Substitutions in a minibinder against a Shewanella anti-sigma regulatory factor

The target is the anti-sigma regulatory factor (Ser/Thr protein kinase) from Shewanella.

Target sequence: MNSIQLNLSQKIWSSKLLCAELEQFLQQNSVRTQQRFKVITCILEALSNVLEHTDSHLEQIVVILHCDQEIITIDLLDNSPYTPIDDQVDCPSPFSLSGRGLWIIQNWMDQMRFQASVAGTHLRLSLLR

Starting binder sequence: MTRAEERAQRLKEAIDVAAESHPDAEELVVSLIEEIIADIPEDREFARELIRYARRVFAAARQ

Here is the predicted structure of the unmutated complex.
């Protein structure tokens, strides 16, 4: 099992190097091409959601990516107050509670769990290899 | 940049990295983007733009 905590800073976000770092980690763990694209896209959508819907700064968000032989797991932690998300997403709109990014995540990940944490909010995504 | 433009740019960045790493994966990436069309009809134009972008980038990566 290998893990990486993503270095989330305005410098990395502005330089657009995050995707390259994610791709390198996933390739090193022999994740196949389809799943690498799905995982990278879902991480980007989840981060965009947090930055859009909370007052969180990038430096306050923790993203941990775990890979073992059976499962890829993404943990996103921020310090925003927990708000329950409706898990019935049919068609996103600009004003929906779920948004387009959450719809993509629900359809491309095998599991999505959104819950309160001690410091704020915890999103866990899982993709079976 | 608007919210929608920012998200489009991030998806294009993911496509860029996929093309750089695996120039032969064009149809795989296009098929994933097509899943968006199948489920969100009003996003059809957005998905078509991403597909055109992906095809350009993968073609360039193979040269």
């Amino acid at each position: 099992m290998n893990s990486i905590q993503l270095n989330l800073s305005q410098k990395i976000w502005s330089s657009k190097l995050l995707c390259a770092e994610l791709e390198q980690f996933l390739q090193q763990n022999s994740v196949r091409t389809q799943q690498r694209f799905k995982v990278i896209t879902c991480i980007l959508e989840a981060l965009s959601n947090v930055l859009e819907h909370t007052d969180s700064h990038l430096e306050q968000i923790v993203v941990i990516l775990h890979c073992d032989q059976e499962i890829i797991t993404i943990d996103l932690l921020d310090n925003s107050p927990y708000t329950p998300i409706d898990d019935q997403v049919d068609c996103p709109s600009p004003f929906s509670l779920s948004g387009r990014g959450l719809w993509i995540i629900q359809n491309w990940m095998d599991q999505m769990r959104f819950q309160a944490s001690v410091a704020g909010t915890h999103l866990r995504l899982s993709l079976l290899r | 940049m608007t919210r929608a433009e920012e998200r489009a740019q991030r998806l294009k960045e993911a496509i860029d990295v996929a093309a750089e790493s695996h120039p032969d994966a064009e149809e795989l990436v296009v098929s994933l983007i097509e899943e968006i069309i199948a489920d969100i009809p009003e996003d059809r134009e957005f998905a078509r733009e991403l597909i055109r972008y992906a095809r350009r980038v993968f073609a360039a990566a193979r040269q």

All structures and binding effects here are computed predictions, so experiments could show something different.

With Glu13→Asn + Ile33→Phe, the binder's predicted association with the target improves greatly. Binder Ile33 has no stable target contact, whereas Phe33 rests against target Phe37. Asn13 lies against target Lys16, as the glutamate did, and binder Leu28 and Ser31 gain hydrogen bonds to target Gln34. Aromatic packing is a plausible source of the gain, though neither substitution is tested alone. This variant becomes the parent, meaning the best design so far and the base for further substitutions.

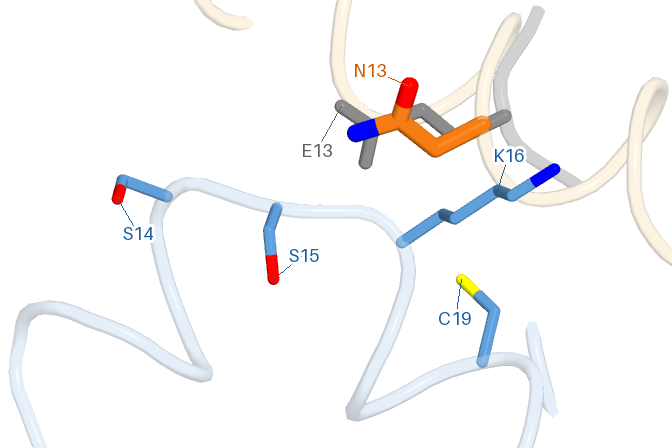
Glu13→Asn beside target Ser14, Ser15, Lys16 and Cys19, with the old side chain gray, the new one orange and target residues blue. Only one of the repeated predictions is pictured each time, with dashes for its possible hydrogen bonds; the text follows the consensus of the predictions, so the two can differ.

The Asn13→Glu + Val17→Phe variant, built from that parent, is predicted to be a much weaker binder. Both positions lose contact with target Lys16, although Phe17 still meets target Cys19, Ala20 and Glu23. Binder Ile15 also comes away from target Phe37. The ring may be too bulky to let the first helix sit as it does with valine.

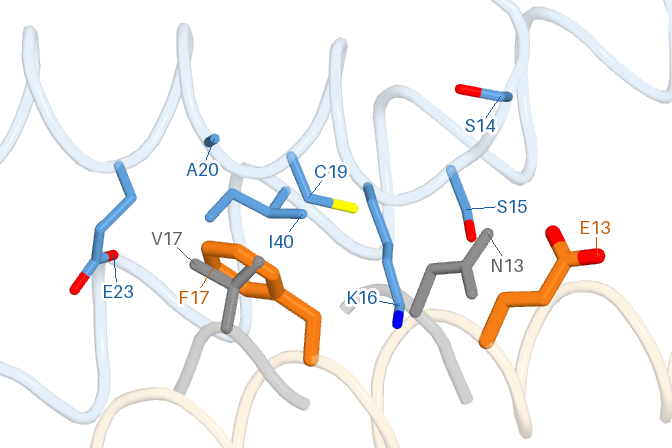
Val17→Phe and Asn13→Glu near target Lys16, Cys19, Ala20 and Glu23.

Modeling suggests that with Arg10→Leu + Val29→Lys the binder loses much of its affinity. Leu10 keeps arginine's contact with target Trp13 and adds target Leu44, while Lys29 stays against target Phe37. The binder's second helix, however, loses hydrogen bonds to target Gln34 and Trp108. A charge beside Phe37 may be costly to bury, or the loss of arginine's polar tip may matter.

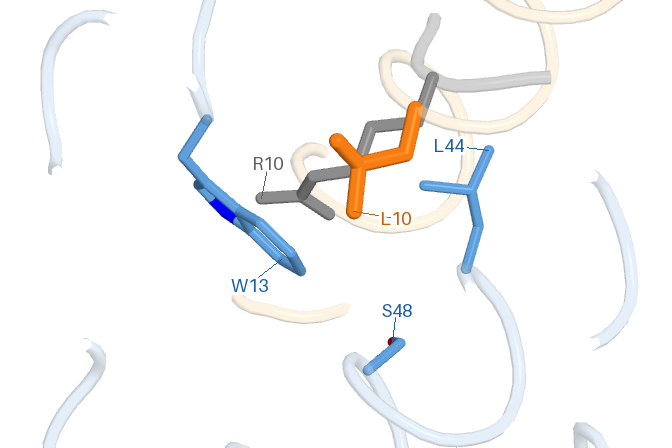
Arg10→Leu with target Trp13, Leu44 and Ser48.

With Arg10→Phe + Phe33→Gln, predicted binding weakens sharply. Phe10 still leans on target Trp13, but Gln33 only grazes target Phe37 and Arg100, and the hydrogen bonds to target Gln34 disappear. A polar amide is probably a poor replacement for a ring against Phe37, although the change at binder position 10 could share the blame.

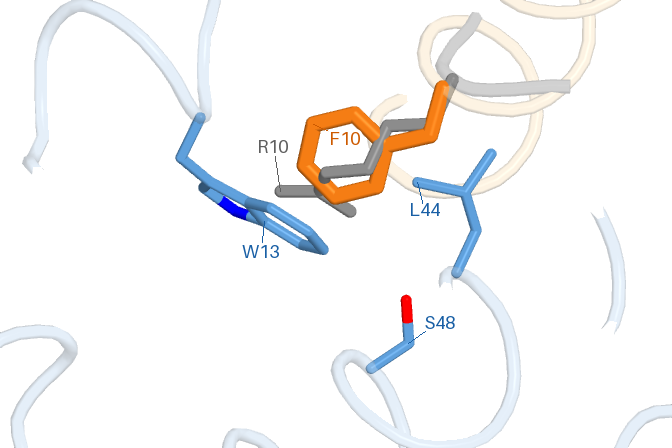
Arg10→Phe beside target Trp13, Leu44 and Ser48.

With Arg7→Ala + Leu32→Tyr, the modeled association deteriorates badly. Binder Arg7 forms a salt bridge with target Glu45, which alanine cannot replace. Binder Leu32 sits among target Gln34, Phe37, Lys38 and Trp108; tyrosine keeps all but Gln34, and the neighboring hydrogen bonds to that residue go too. The larger ring may fit this site poorly, but its effect cannot be separated from that of Ala7.

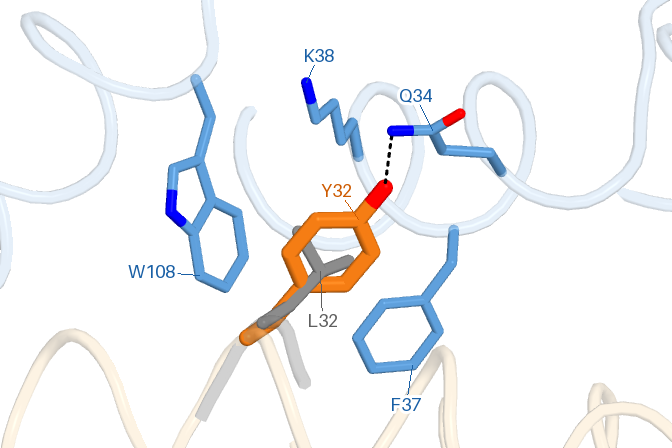
Leu32→Tyr among target Gln34, Phe37, Lys38 and Trp108.

The Arg7→Ile + Arg10→Met variant is expected to bind far more weakly than the parent. Ile7 makes no lasting contact, giving up target Glu45 and Arg100. Met10 lies against target Trp13 and reaches Leu44, yet hydrogen bonds to target Gln27, Gln34 and Trp108 are lost elsewhere. Extra hydrophobic contact apparently does not make up for removing both arginines.

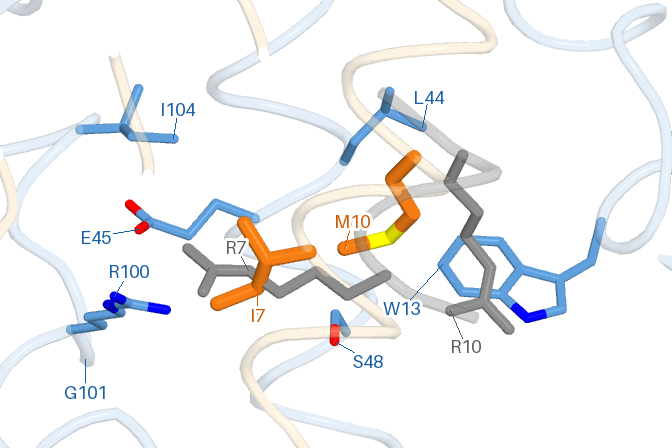
Arg10→Met and Arg7→Ile near target Trp13, Leu44, Glu45 and Arg100.

Upon Leu32→Gln + Asp43→Trp, the binder is modeled to lose affinity. Gln32 hydrogen-bonds to target Gln34 but gives up leucine's contact with target Phe37. In the binder's loop, Trp43 spreads over target Arg100, Trp103 and Ile104 at the cost of aspartate's salt bridge to Arg100. The added surface seems insufficient to offset a lost charge pair and a polar group in a largely hydrophobic site.

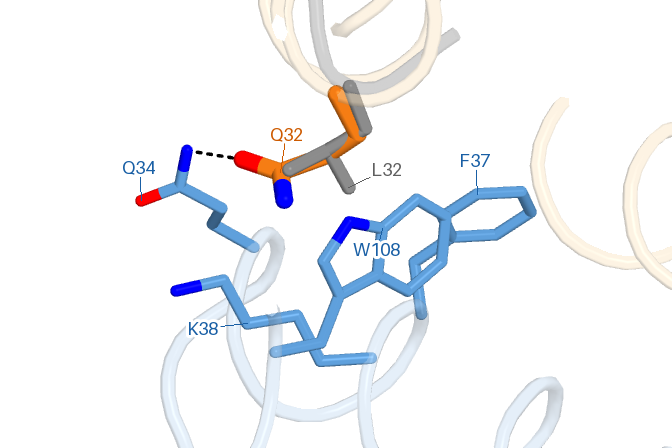
Leu32→Gln with target Gln34, Phe37, Lys38 and Trp108.

With Asp16→Trp + Leu32→Arg, computed binding falls steeply. The variant cannot be placed reliably on the target, so there are no new contacts to interpret. In the parent, Asp16 only brushes target Lys16, while Leu32 is well surrounded. Arginine there would bring a positive charge close to target Lys38 and the aromatic rings nearby, which is a likely problem.

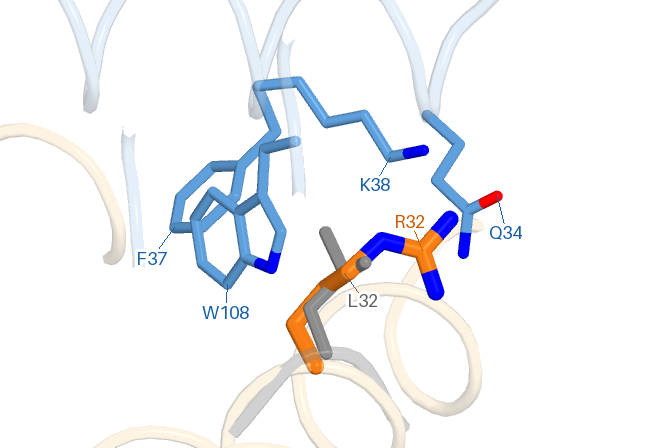
Leu32→Arg, laid onto the parent's pose, with target Gln34, Phe37, Lys38 and Trp108.

With Val17→Trp + Leu32→Phe, the predicted association becomes far poorer. Again no trustworthy bound arrangement emerges. The parent's Val17 fits against target Lys16, Cys19, Ala20 and Glu23, and its Leu32 against the patch around target Phe37. Enlarging both side chains could hold the binder's helices away from the target, though that is an inference from the parent alone.

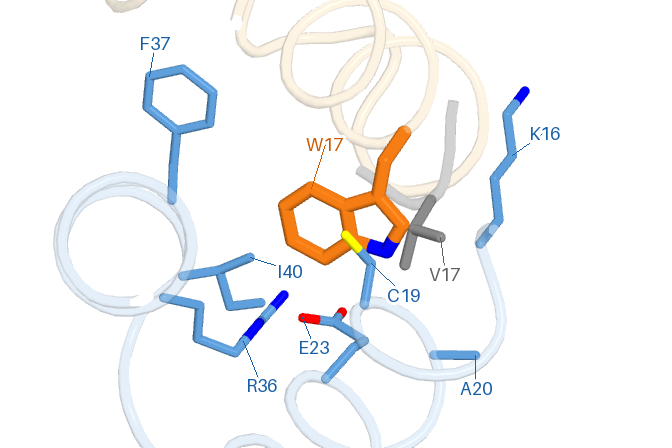
Val17→Trp near target Lys16, Cys19, Ala20 and Glu23.

The Ala14→Leu + Leu28→Ile variant is predicted to be a stronger binder than the parent. Ala14 touches only target Phe37, whereas Leu14 also reaches target Cys19, Ile40 and Thr41. Ile28 stays against target Thr33 and Gln34 but loses the backbone hydrogen bond to Gln34. Leucine seems to fill spare room, though the gain cannot be assigned to either substitution. Both are carried forward in the new parent.

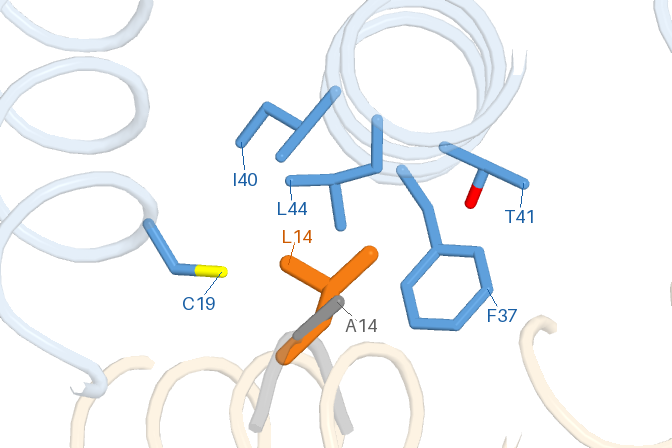
Ala14→Leu among target Cys19, Phe37, Ile40, Thr41 and Leu44.

Modeling indicates that with His22→Asp + Asp39→Gly the binder gains affinity. In the loop between its helices, His22 hydrogen-bonds to target Gln27 and Arg36; Asp22 bonds to target Thr33 instead. Binder Ala25 also settles against Thr33, and binder Ser21 gains a hydrogen bond to target Glu23. Asp39 has no persistent contact, and Gly39 just skims target Trp103. A better seated loop and the removal of an unpaired charge are both possible reasons. This variant becomes the parent.

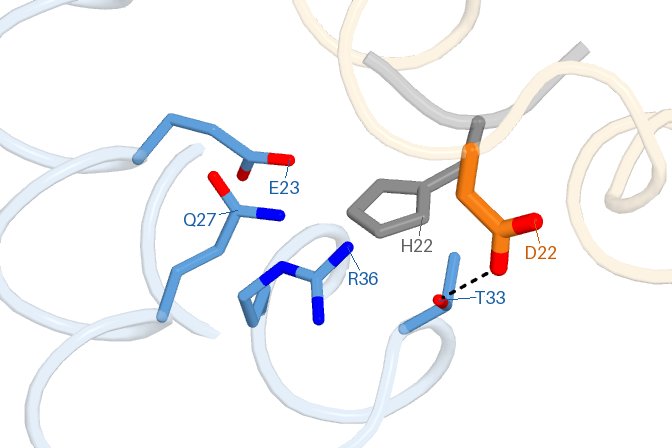
His22→Asp with target Glu23, Gln27, Thr33 and Arg36.

With Arg7→Ala + Ile36→Pro, predicted binding weakens. Ala7 drops the salt bridge to target Glu45, and Pro36 loses isoleucine's packing against target Ile104 and Trp108. The hydrogen bond from binder Glu35 to Trp108 goes as well. Proline lacks a backbone NH and tends to distort helices, so it may unsettle this part of the second helix besides removing hydrophobic contact.

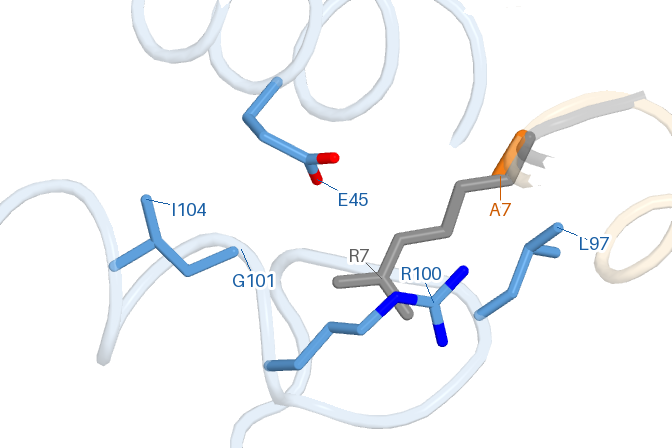
Arg7→Ala near target Glu45, Arg100, Gly101 and Ile104.

With Leu14→Ala + Phe33→Leu, the modeled association seems to hold, and the parent stays. Ala14 retains target Phe37 but loses target Cys19, Ile40 and Thr41, while Leu33 meets Phe37 as the ring did. Binder position 33 therefore may need only a suitably shaped hydrophobic group. The contacts do not explain why shrinking position 14 costs so little: either Leu14 matters less than its packing suggests, or Leu33 compensates.

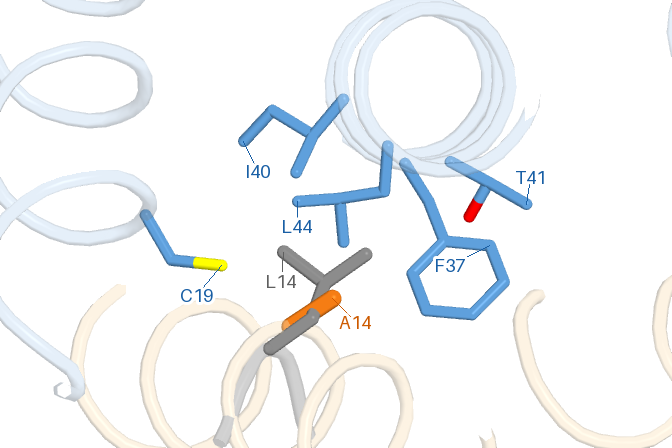
Leu14→Ala beside target Cys19, Phe37, Ile40 and Thr41.

The Asn13→Glu + Ile15→Tyr variant is computed to be much the weaker binder. Its position on the target is too uncertain to read contacts from. In the parent, Asn13 lies against target Lys16 and Ile15 against target Phe37. Tyrosine may crowd the side chains gathered around Phe37, and any attraction between Glu13 and Lys16 is evidently not enough to rescue the pair.

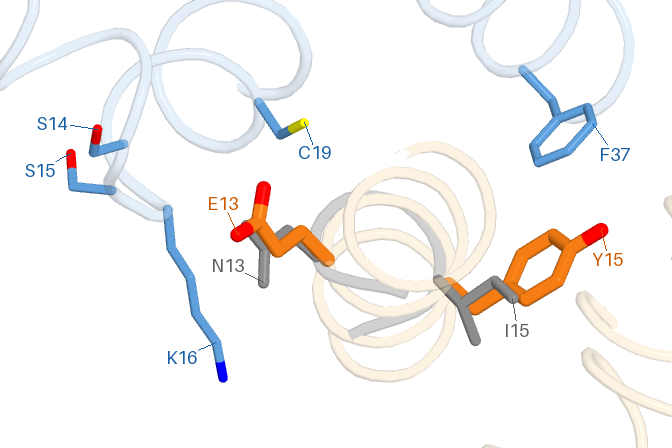
Asn13→Glu and Ile15→Tyr with target Ser15, Lys16, Cys19 and Phe37.

Upon Arg7→Tyr + Asp22→His, modeling points to a large loss of affinity. Tyr7 replaces the salt bridge to target Glu45 with a hydrogen bond, and His22 leaves target Thr33 for Arg36. Binder Arg10 loses target Leu44 and Ser48, and binder Leu11 loses target Thr41. The ring may displace the first helix while histidine undoes the loop's fit against Thr33.

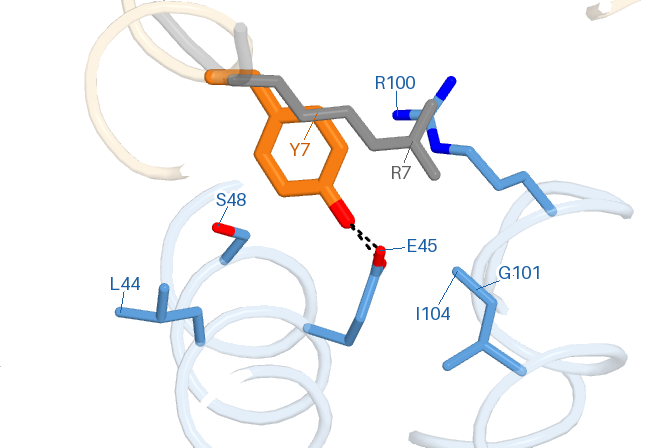
Arg7→Tyr near target Leu44, Glu45, Ser48 and Arg100.

With Arg7→Ile + Glu20→Pro, expected binding drops heavily. No dependable model of the complex results. The substitutions remove the side chains that form the parent's salt bridges to target Glu45 and Lys16, respectively. Proline also lands within the binder's first helix, where it could disturb neighboring Val17 and Ser21.

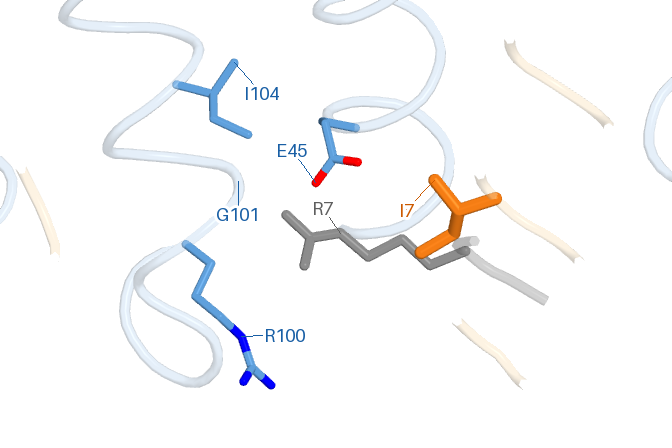
Arg7→Ile, laid onto the parent's pose, with target Glu45, Arg100, Gly101 and Ile104.

With Arg7→His + Asp43→Glu, the predicted association stays about level, and the parent is kept. His7 loses the salt bridge to target Glu45 and makes only glancing contact with target Arg100. Glu43 preserves aspartate's salt bridge to Arg100, and binder Phe46 now reaches that residue too. The Glu45 bridge thus looks dispensable here, perhaps because binder Arg7 also pays for sitting near the positive Arg100, or because Glu43 compensates.

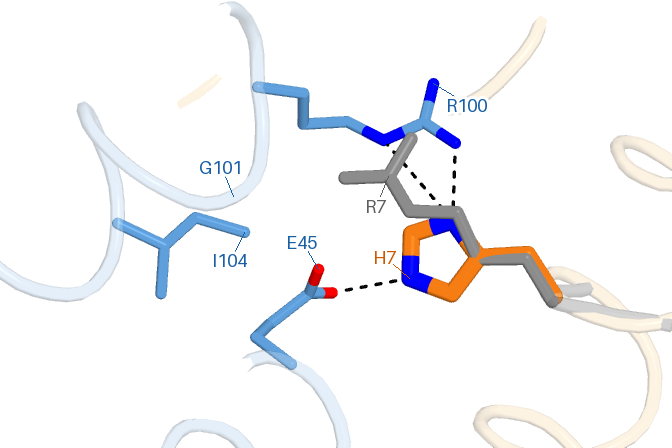
Arg7→His beside target Glu45, Arg100, Gly101 and Ile104.

The best design overall carries Glu13→Asn + Ala14→Leu + His22→Asp + Leu28→Ile + Ile33→Phe + Asp39→Gly. It is predicted to bind far better than the starting binder, and its interface is modeled with confidence.

Final binder sequence: MTRAEERAQRLKNLIDVAAESDPDAEEIVVSLFEEIIAGIPEDREFARELIRYARRVFAAARQ

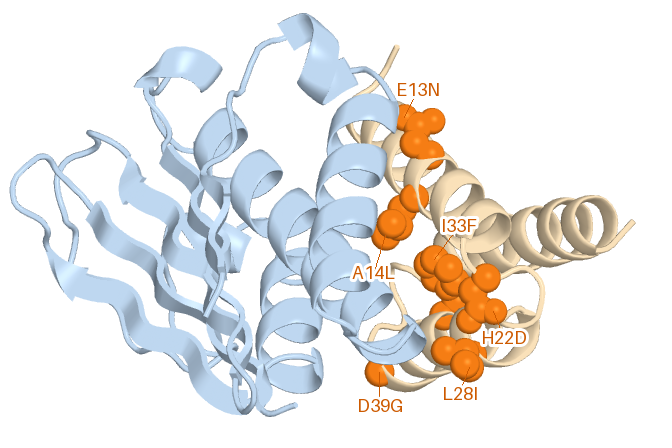
The whole final complex, with the target pale blue, the binder pale orange and side chains that differ from the start as orange spheres.

The predictions favor a binder that surrounds target Phe37 with hydrophobic side chains from both helices, here Leu14, Ile15, Ala18, Val29, Leu32 and Phe33. Binder Ile36 and Ile40 extend that surface over target Trp103, Ile104 and Trp108. Leucine looks best at binder position 32, since every variant with an aromatic, polar or charged replacement fares worse, and compact valine looks preferable to a ring at 17. There is some latitude at 14 and 33, where alanine and leucine together do about as well as leucine and phenylalanine.

Around that core, the favored contacts are mostly polar. Binder Asp22 bonds to target Thr33, binder Asn13 and Glu20 meet target Lys16, and an acidic residue at binder position 43 pairs with target Arg100. Binder Arg10 both lies along target Trp13 and hydrogen-bonds to target Ser48, a combination its hydrophobic replacements cannot offer. Binder Arg7 pairs with target Glu45, though histidine is tolerated there alongside Glu43.

The predictions argue against prolines in the binder's helices, bulky rings at its positions 15, 17 and 32, and polar or charged groups at 29, 32 and 33. Because the substitutions all come in pairs, these preferences are inferences, firmest where several variants agree.